# Designing an antibody Fv against a DUF424 family protein from Thermoplasmata

Target sequence: MSGTFYFKEHKHPKETLFAICDSEILGETFRDGDIRITVEESFYGGDLIEEVDLRSVIGSFTIINIVGNRAVDLAIEEGIIDPECVIVIGGVKHAQAVTL

Starting antibody Fv: VH: DVQLQESGPSLVKPSQTLSLTCSVTGDSIPFNDWSWIRKFPGNRLEYMGYVLIGLGPIYNPSLKSRISITRDTSKNQYYLDLNSVTTEDTATYYCANRYAEYWGQGTLVTVSA VL: DIVLTQSPATLSVTPGNSVSLSCRASQSVGKRLHWYQQKSHESPRLLIKFASKLASGIPSRFSGSGSGTDFTLSINSVETEDFGMYFCQQDRRLPHTFGGGTKLEIK

Predicted starting complex, target first:
């Protein structure tokens, strides 16, 4: 499913979070020595969307939480994520940012 | 505005489990990562671990199987459990956000027989 | 683990003079090096983020510089309220680590 992502909106009275991951990594576990992460389906498992749809919504959030090399690179390309704020765990990029 | 408050025992016996609570008010807990940091006598700071929302807990390998960090979003609380403590675990324990912009007041925990 | 080595361990200064504190990383952290102040009986306070960016509410007499492995915190015209501990911290790689600290004290 190249070029697809999971997209989930988490609403709270004062803020909205967009949770985004590469479609191929949902539910997967990645390890970096003794440190590991699991891409939780309850948090990231939402609508399956194409890249063009992601680009159209990525600028309208108060918080964005992204995991996956394709999704993070796209967010950097769109100027939403500062590359210096990206962390890598088990070969997988992750970033969270706040915007208007 | 975010306010953090650590609570729990000030004295724990060796071999017991140290359990602390971080109560968070202000910003939404479901959307923020929170961490535990401790300061030993002699001013050494150690990042113990934190919860990445959606990805699970990340622990300092030096604490390995002794540490557990959990949360209760309905109470806006984060919990630290440190098992099998020794006198080397005597420290001031802080909760803080992921980027350590906000810190709690800290709570001194002494491990002594 | 990335080891952060701070020097000097103690720095005695007369108020009004300027000082520089050093932090060296055992491997490159890029610009992901942050500086904290901790006064007696207080929690740490973020001073400088990303090597050189002044945190909100921090006086402009504080500044930071460096990248890679060598970093400096500078305090221009030290005030009496500045005495205390100073720590650097990296978050480039897990586990996140702190330096051993520099104590700034009155001469």
């Amino acid at each position: 499913m190249s070029g697809t992502f999971y997209f989930k909106e988490h609403k709270h009275p004062k803020e909205t979070l967009f949770a985004i991951c590469d479609s191929e990594i949902l539910g997967e576990t990645f390890r970096d020595g003794d440190i590991r992460i699991t891409v939780e389906e309850s948090f990231y498992g939402g609508d399956l969307i194409e890249e063009v749809d992601l680009r159209s919504v990525i600028g309208s959030f108060t918080i964005i939480n992204i995991v996956g090399n394709r999704a993070v690179d796209l967010a950097i390309e769109e100027g939403i994520i500062d590359p210096e704020c990206v962390i890598v765990i088990g070969g997988v990029k992750h970033a969270q940012a706040v915007t208007l | 505005d975010v306010q953090l408050q650590e609570s729990g025992p000030s004295l724990v016996k060796p071999s017991q489990t140290l359990s602390l609570t971080c109560s968070v008010t202000g910003d939404s807990i479901p959307f923020n990562d929170w961490s535990w940091i401790r300061k030993f006598p002699g001013n050494r700071l150690e990042y113990m671990g934190y919860v990445l929302i959606g990805l699970g807990p990340i622990y300092n390998p030096s604490l390995k199987s002794r540490i557990s960090i959990t949360r209760d979003t309905s109470k806006n609380q984060y919990y630290l459990d440190l098992n099998s403590v020794t006198t080397e675990d005597t420290a001031t324990y802080y909760c803080a956000n992921r980027y350590a912009e906000y810190w709690g007041q800290g709570t001194l925990v002494t491990v002594s027989a | 683990d990335i080891v952060l080595t701070q020097s000097p361990a103690t720095l005695s200064v007369t108020p009004g003079n300027s000082v520089s504190l050093s932090c060296r990383a055992s491997q490159s952290v890029g610009k992901r090096l942050h500086w904290y102040q901790q006064k007696s009986h207080e929690s740490p306070r973020l001073l400088i983020k990303f090597a050189s960016k002044l945190a909100s509410g921090i006086p402009s007499r504080f500044s930071g510089s460096g990248s890679g492995t060598d970093f400096t915190l500078s305090i221009n015209s030290v005030e009496t309220e500045d005495f205390g501990m100073y720590f650097c911290q990296q978050d480039r790689r897990l586990p996140h680590t702190f330096g051993g600290g520099t104590k700034l004290e009155i001469k």

Every structure and outcome here comes from a computational prediction, and none is measured in the lab.

## The heavy-chain loops and the light-chain flank

What happens with heavy-chain Gly54Met and Ile58Leu, numbering sequentially along each chain? Both sit in CDR-H2, where Gly54 forms a backbone-to-backbone hydrogen bond with target Glu40 and Ile58 rests against target Ile35.

The result is a large predicted loss, and the starting design remains the incumbent, the best so far. The antibody can no longer be placed reliably on the target. Methionine may crowd a close backbone approach, though either swap could be responsible.

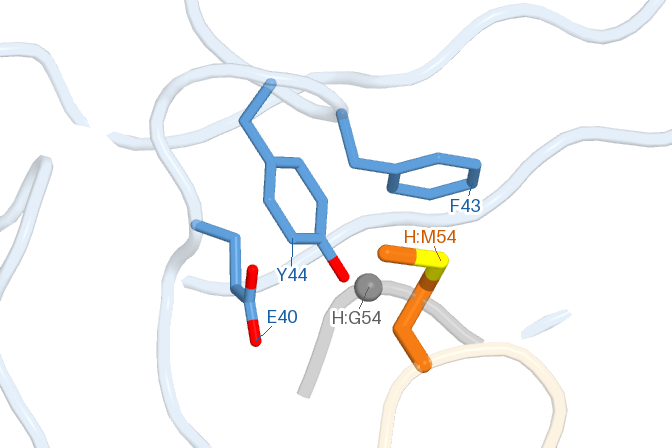
Heavy-chain Gly54Met beside target Glu40, Phe43 and Tyr44, with the old residue in gray, the new one in orange and the target's residues in blue. The close-ups each come from a single predicted structure, whose polar contacts are dashed; a bond that most other predictions lack is treated as absent in the text.

What about heavy-chain Tyr99Gln with light-chain Leu94Phe? Tyr99, in CDR-H3, only grazes target Gln96, while Leu94, in CDR-L3, lies against target Ile35 and Ile89.

The calculation favors the pair, and both swaps enter the incumbent. Gln99 has no lasting contact, and Phe94 keeps only Ile35. Heavy-chain Leu52 gains target Ile87, while heavy-chain Arg98 loses its hydrogen bond to target His94. Light-chain Phe50 reaches target Glu84, and light-chain Arg32 trades contact with target Cys85 for a hydrogen bond to the target's Val86 backbone. The benefit may lie in this wider resettling.

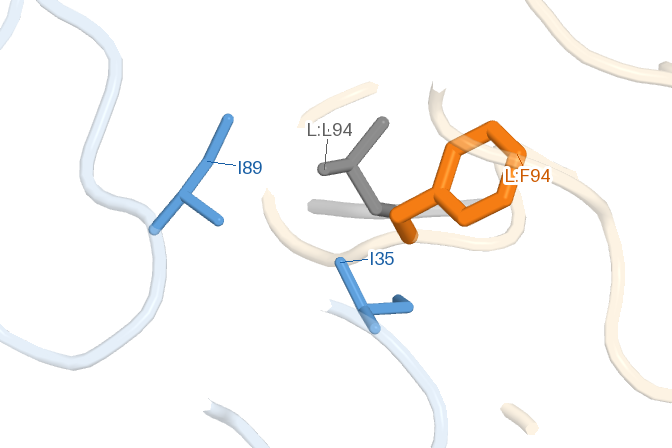
Light-chain Leu94Phe with target Ile35 and Ile89.

How do heavy-chain Leu55Ile and light-chain Arg32Gly fare? Leu55, in CDR-H2, nestles among target Ile37, Val39, Tyr44, Val67 and His94 and pairs backbones with target Thr38. Arg32, in CDR-L1, hydrogen-bonds to the target backbone at Glu84 and Val86.

They are expected to hurt, and neither is kept. Ile55 loses only Val39, but Gly32 makes no stable contact, and light-chain Phe50 slips off target Glu84. The missing arginine bonds, a poorer fit for isoleucine's branched shape, or both could explain it.

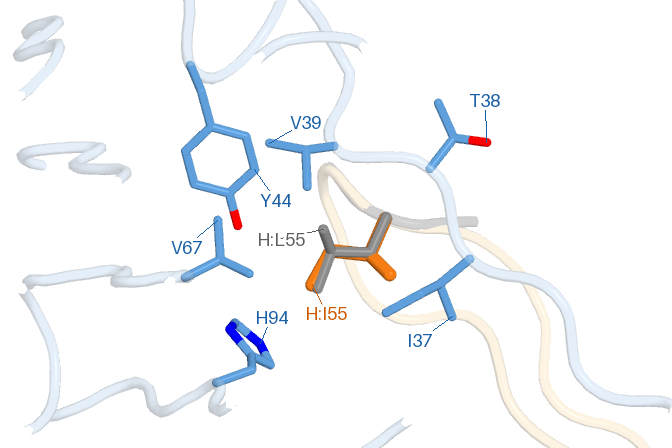
Heavy-chain Leu55Ile among target Ile37, Thr38, Val39, Tyr44, Val67 and His94.

## CDR-H2 and CDR-L3 along the target's strands

What comes of heavy-chain Tyr50Phe and Ile53Gln, both in CDR-H2? Tyr50 brushes target Ile87 and Ile89, and Ile53 leans on target Phe43.

The prediction is essentially unchanged, so the incumbent stays. Phe50 has no steady partner, while Gln53 still meets Phe43, suggesting that this contact does not require isoleucine. Heavy-chain Ile58 picks up target Ile37, and heavy-chain Asp33 takes over a hydrogen bond to target Gln96 from the backbone of heavy-chain Phe31.

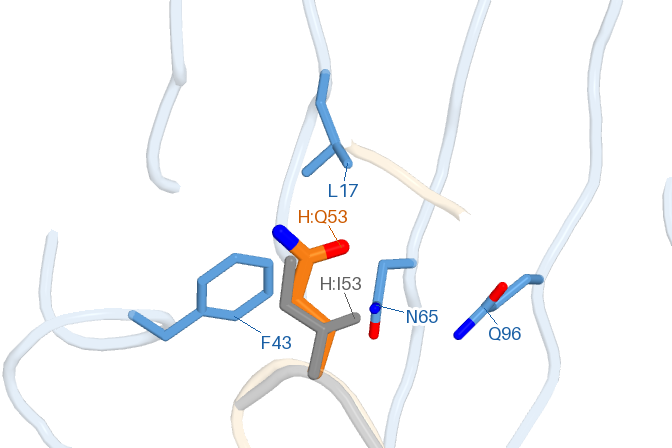
Heavy-chain Ile53Gln with target Leu17, Phe43, Asn65 and Gln96.

Where do heavy-chain Gly56Glu and light-chain Phe94Asn lead? Gly56, in CDR-H2, sits just within reach of target Glu40, and Phe94 covers target Ile35.

The calculation strongly disfavors this design and finds no dependable binding arrangement. Plausibly the new glutamate repels Glu40 or strains the loop, while asparagine is a poor partner for a hydrophobic side chain.

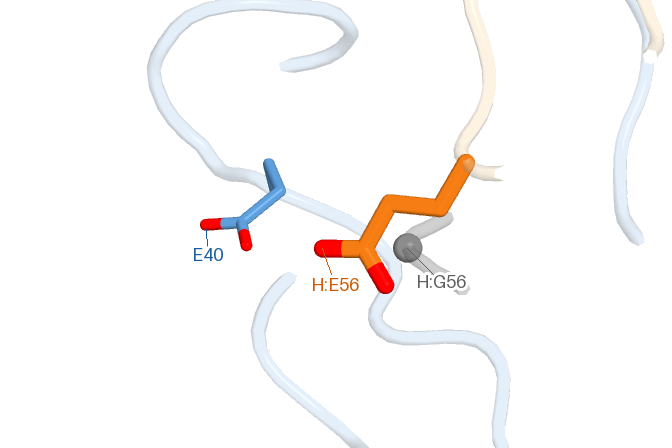
Heavy-chain Gly56Glu next to target Glu40.

What if heavy-chain Gly54Asn accompanies light-chain Phe94Tyr? The glycine pairs with the backbone of target Glu40, and the phenylalanine touches target Ile35.

A large predicted loss follows, with the complex too uncertain to read contacts from. Tyrosine adds only a hydroxyl, so suspicion falls more on replacing Gly54, although this design cannot separate the two.

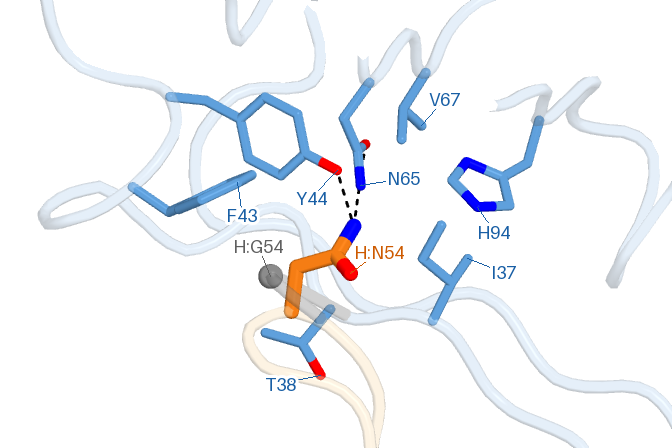
Heavy-chain Gly54Asn with nearby target residues, including Thr38, Phe43 and Tyr44.

How about heavy-chain Ile53Leu and Gly54Ser, at the neighbors that contact target Phe43 and Glu40, respectively?

These swaps are expected to hurt badly, and again no trustworthy complex emerges. Methionine, asparagine and serine at position 54 all accompany large losses, each with a different partner swap. The likeliest reading is that the loop needs glycine's small size or its unusual backbone angles.

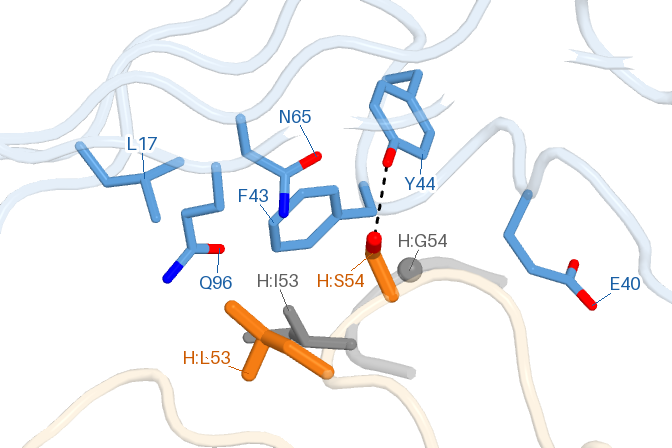
Heavy-chain Ile53Leu and Gly54Ser with target residues including Glu40, Phe43 and Tyr44.

## CDR-H1 and the surrounding contacts

What do heavy-chain Ser28Ala and Leu52Gln do? Ser28, in CDR-H1, skims target Glu15, while Leu52, in CDR-H2, presses against target Ile87 and His94.

They bring a steep predicted loss. Ala28 holds no contact, and Gln52 only brushes target Ile37 and His94. Light-chain Arg32 loses its bond to target Val86, and light-chain Lys53 its salt bridge to target Glu84. A polar residue at heavy-chain position 52 may loosen packing that also positions the light chain.

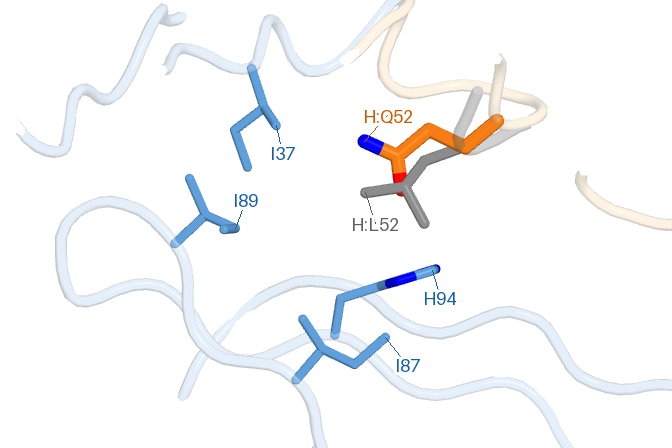
Heavy-chain Leu52Gln with target Ile37, Ile87, Ile89 and His94.

What is the effect of heavy-chain Phe31Leu and light-chain Lys53Tyr? Phe31, in CDR-H1, contacts target His10, His12, Leu17 and Ile63, and its backbone bonds to target Gln96. Lys53, in CDR-L2, supplies the salt bridge to target Glu84.

The calculation calls it about even, and the incumbent stands. Leu31 retains His12 and Leu17, while Tyr53 finds no stable partner. The light chain also loses the Arg32 bond to target Val86 and the Phe50 contact with target Glu84, as heavy-chain Asp33 gains a bond to Gln96. The contacts do not explain why so much is shed so cheaply.

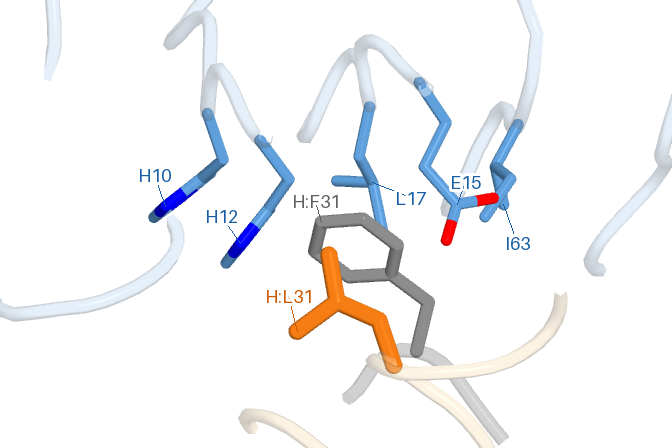
Heavy-chain Phe31Leu with target His10, His12, Glu15, Leu17 and Ile63.

How does the interface respond to heavy-chain Leu55Ser and light-chain Phe94Trp? Leu55 fills the patch around target Ile37, Val39 and Tyr44, and Phe94 sits on target Ile35.

This design is heavily disfavored by the calculation, with no reliable docking. Serine is probably too small and polar to stand in for leucine, and tryptophan's bulk may add to the trouble.

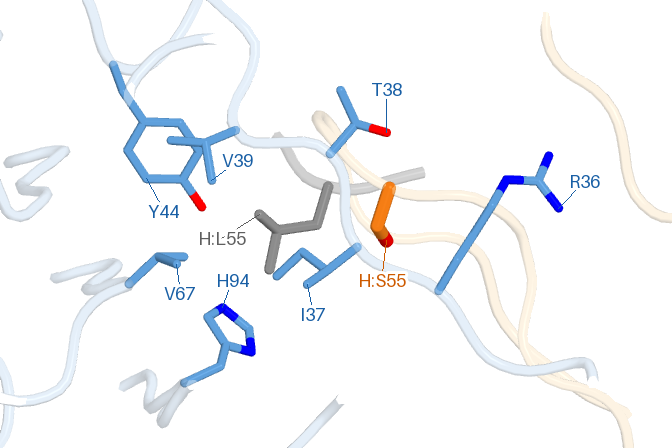
Heavy-chain Leu55Ser amid target residues including Ile37, Val39, Tyr44 and Val67.

What follows from heavy-chain Phe31Val and Leu52Tyr? Phe31 spans the patch around target His12 and Leu17, while Leu52 meets target Ile87 and His94.

The predicted loss is large, and the antibody's placement becomes uncertain. Valine may reach too little of the first patch, or tyrosine may overfill the second.

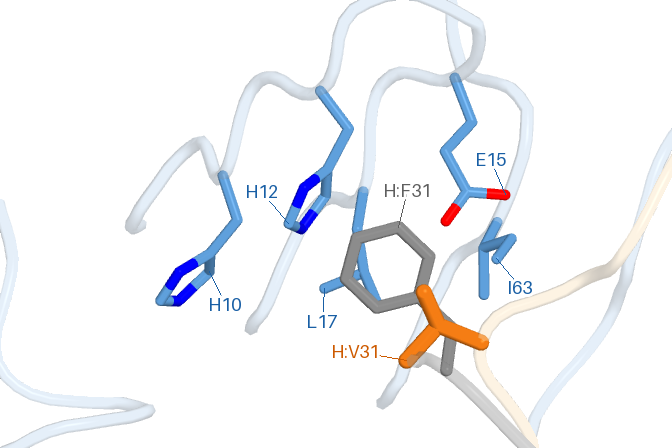
Heavy-chain Phe31Val with target His10, His12, Glu15, Leu17 and Ile63.

And heavy-chain Ser28Ala with Leu52Arg? The serine lightly touches target Glu15, and the leucine lies against target Ile87 and His94.

The pair is expected to hurt considerably. Ala28 makes no lasting contact, Arg52 merely grazes target Ile37 and Ile89, and light-chain Arg32 loses its bond to target Val86. Taken together, the glutamine, tyrosine and arginine designs suggest that position 52 needs a medium-sized hydrophobic residue, though two of them share Ser28Ala and none isolates the position.

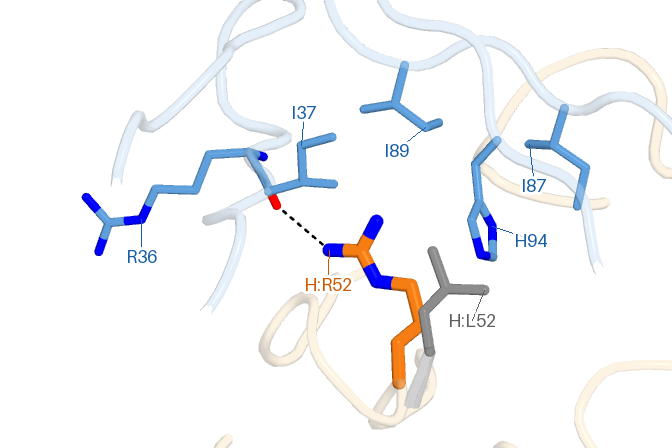
Heavy-chain Leu52Arg with target Arg36, Ile37, Ile87, Ile89 and His94.

## Around the target's acidic residues

What happens when heavy-chain Gly56Glu is paired with light-chain Phe94Leu? Gly56 lies at the edge of target Glu40, and Phe94 rests on target Ile35.

The calculation strongly disfavors it and yields no convincing complex. Because light-chain Leu94 is compatible with the starting interface, Gly56Glu is the likelier cause, perhaps through charge repulsion or lost flexibility.

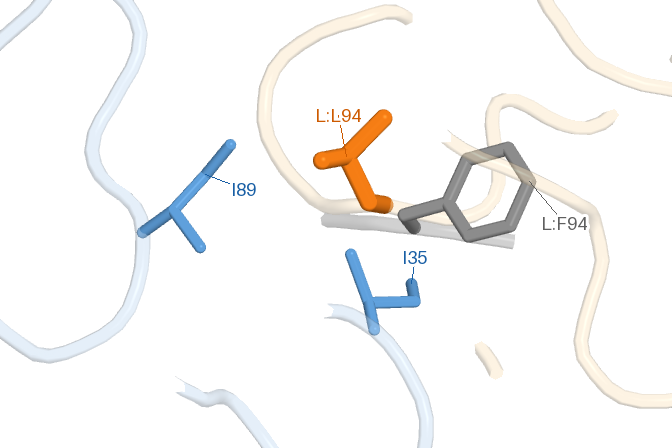
Light-chain Phe94Leu with target Ile35 and Ile89.

How do heavy-chain Pro30Asn and light-chain Lys53Arg compare with the incumbent? Pro30, in CDR-H1, contacts target His12, and Lys53 pairs with target Glu84.

They come out roughly level in the prediction and are not kept. Asn30 just reaches target Leu17, Arg53 bridges to target Asp82 and Glu84, and light-chain Phe50 gains target Cys85. The bond to target Gln96 passes from heavy-chain Phe31 to Asp33. Heavy-chain Asp27 also approaches target Glu15, and those like charges may offset the extra salt bridge.

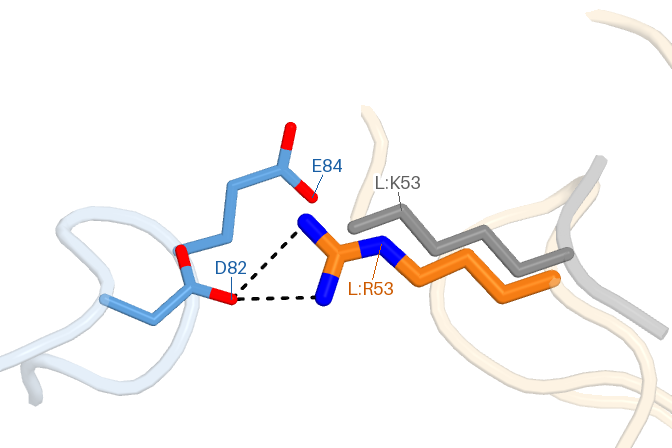
Light-chain Lys53Arg with target Asp82 and Glu84.

What about heavy-chain Ser28Tyr and Pro30Ala, which replace a glancing contact with target Glu15 and a firmer one with target His12?

This is a predicted gain, and the design becomes the incumbent. Neither new residue holds a steady contact. Heavy-chain Ile58 gains target Ile37, while heavy-chain Asp27 moves near the like-charged Glu15. The contacts offer little explanation, though removing proline may let the loop relax.

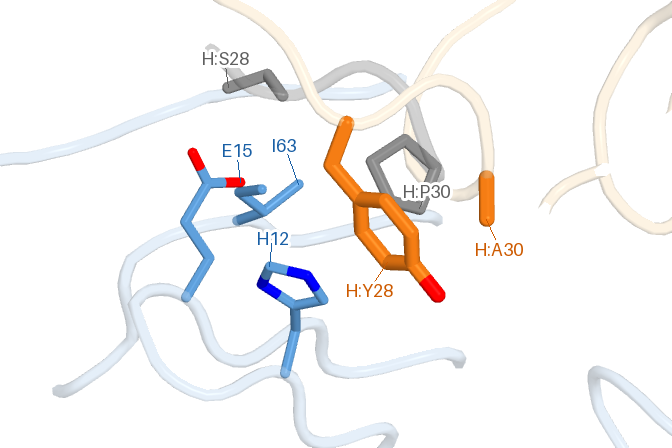
Heavy-chain Ser28Tyr and Pro30Ala with target His12, Glu15 and Ile63.

Where do heavy-chain Tyr28Phe and Asn32Leu take CDR-H1? Tyr28 has no regular partner, and Asn32 only skims target Gln96.

The prediction hardly moves, so the incumbent is retained. Phe28 settles against target Glu15, Thr62 and Ile63 and bonds to Glu15 through its backbone, while Leu32 makes no stable contact. Heavy-chain Asp27 leaves Glu15, and heavy-chain Asp33 replaces Phe31 in bonding to Gln96. Extra contacts need not mean stronger predicted binding.

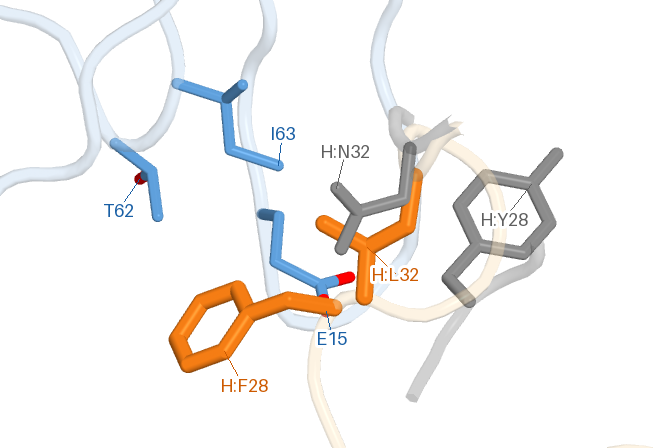
Heavy-chain Tyr28Phe and Asn32Leu with target Glu15, Thr62 and Ile63, with the old binder overlaid on the new pose.

What results from heavy-chain Asn32His and Pro57Thr? Asn32 brushes target Gln96, and Pro57, in CDR-H2, grazes target Arg36.

The swaps are expected to help, and both join the incumbent. His32 hydrogen-bonds to target Glu15 and lies against target Ile63, while Thr57 has no persistent contact. The backbone of heavy-chain Tyr28 also bonds to Glu15, heavy-chain Asp33 takes over Gln96 from Phe31, and heavy-chain Ile58 releases target Ile37. Histidine can both pack and donate a hydrogen bond, which may suit this mixed surface, but removing the proline could contribute too.

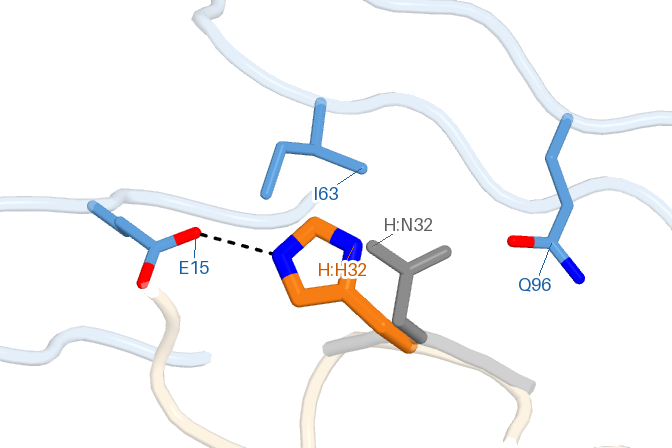
Heavy-chain Asn32His with target Glu15, Ile63 and Gln96.

## The whole interface

This last incumbent is the best design overall, a large predicted gain over the start with a confidently modelled interface. It carries heavy-chain Ser28Tyr, Pro30Ala, Asn32His, Pro57Thr and Tyr99Gln, plus light-chain Leu94Phe.

Final antibody Fv: VH: DVQLQESGPSLVKPSQTLSLTCSVTGDYIAFHDWSWIRKFPGNRLEYMGYVLIGLGTIYNPSLKSRISITRDTSKNQYYLDLNSVTTEDTATYYCANRQAEYWGQGTLVTVSA VL: DIVLTQSPATLSVTPGNSVSLSCRASQSVGKRLHWYQQKSHESPRLLIKFASKLASGIPSRFSGSGSGTDFTLSINSVETEDFGMYFCQQDRRFPHTFGGGTKLEIK

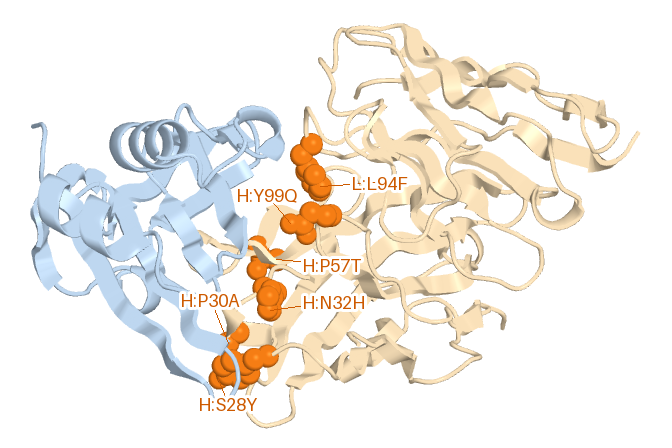
The final complex, with the target in pale blue, the binder in pale orange and side chains that differ from the start as orange spheres.

The predictions favor preserving the core of heavy-chain CDR-H2: leucines at 52 and 55 for the target's hydrophobic patches, glycines at 54 and 56, and backbone pairing with target Thr38 and Glu40. In heavy-chain CDR-H1, they favor a sizable hydrophobic residue at 31, phenylalanine or leucine, along with hydrogen-bonding partners for target Glu15 and Gln96, as His32 and Asp33 provide.

On the light chain, the favored design places Phe94 on target Ile35 and Phe50 on target Glu84 and Cys85. Light-chain Arg32 bonds to the target backbone nearby, and light-chain Lys53 faces target Asp82 and Glu84, although its charge appears dispensable.

Since every swap is tested in a pair, these preferences remain inferences. The calculations argue against any side chain at heavy-chain 54, an acid at 56, polar or bulky residues at 52, and a small polar residue at 55. They leave more room for change at the margins, including heavy-chain 28, 30, 32, 57 and 99.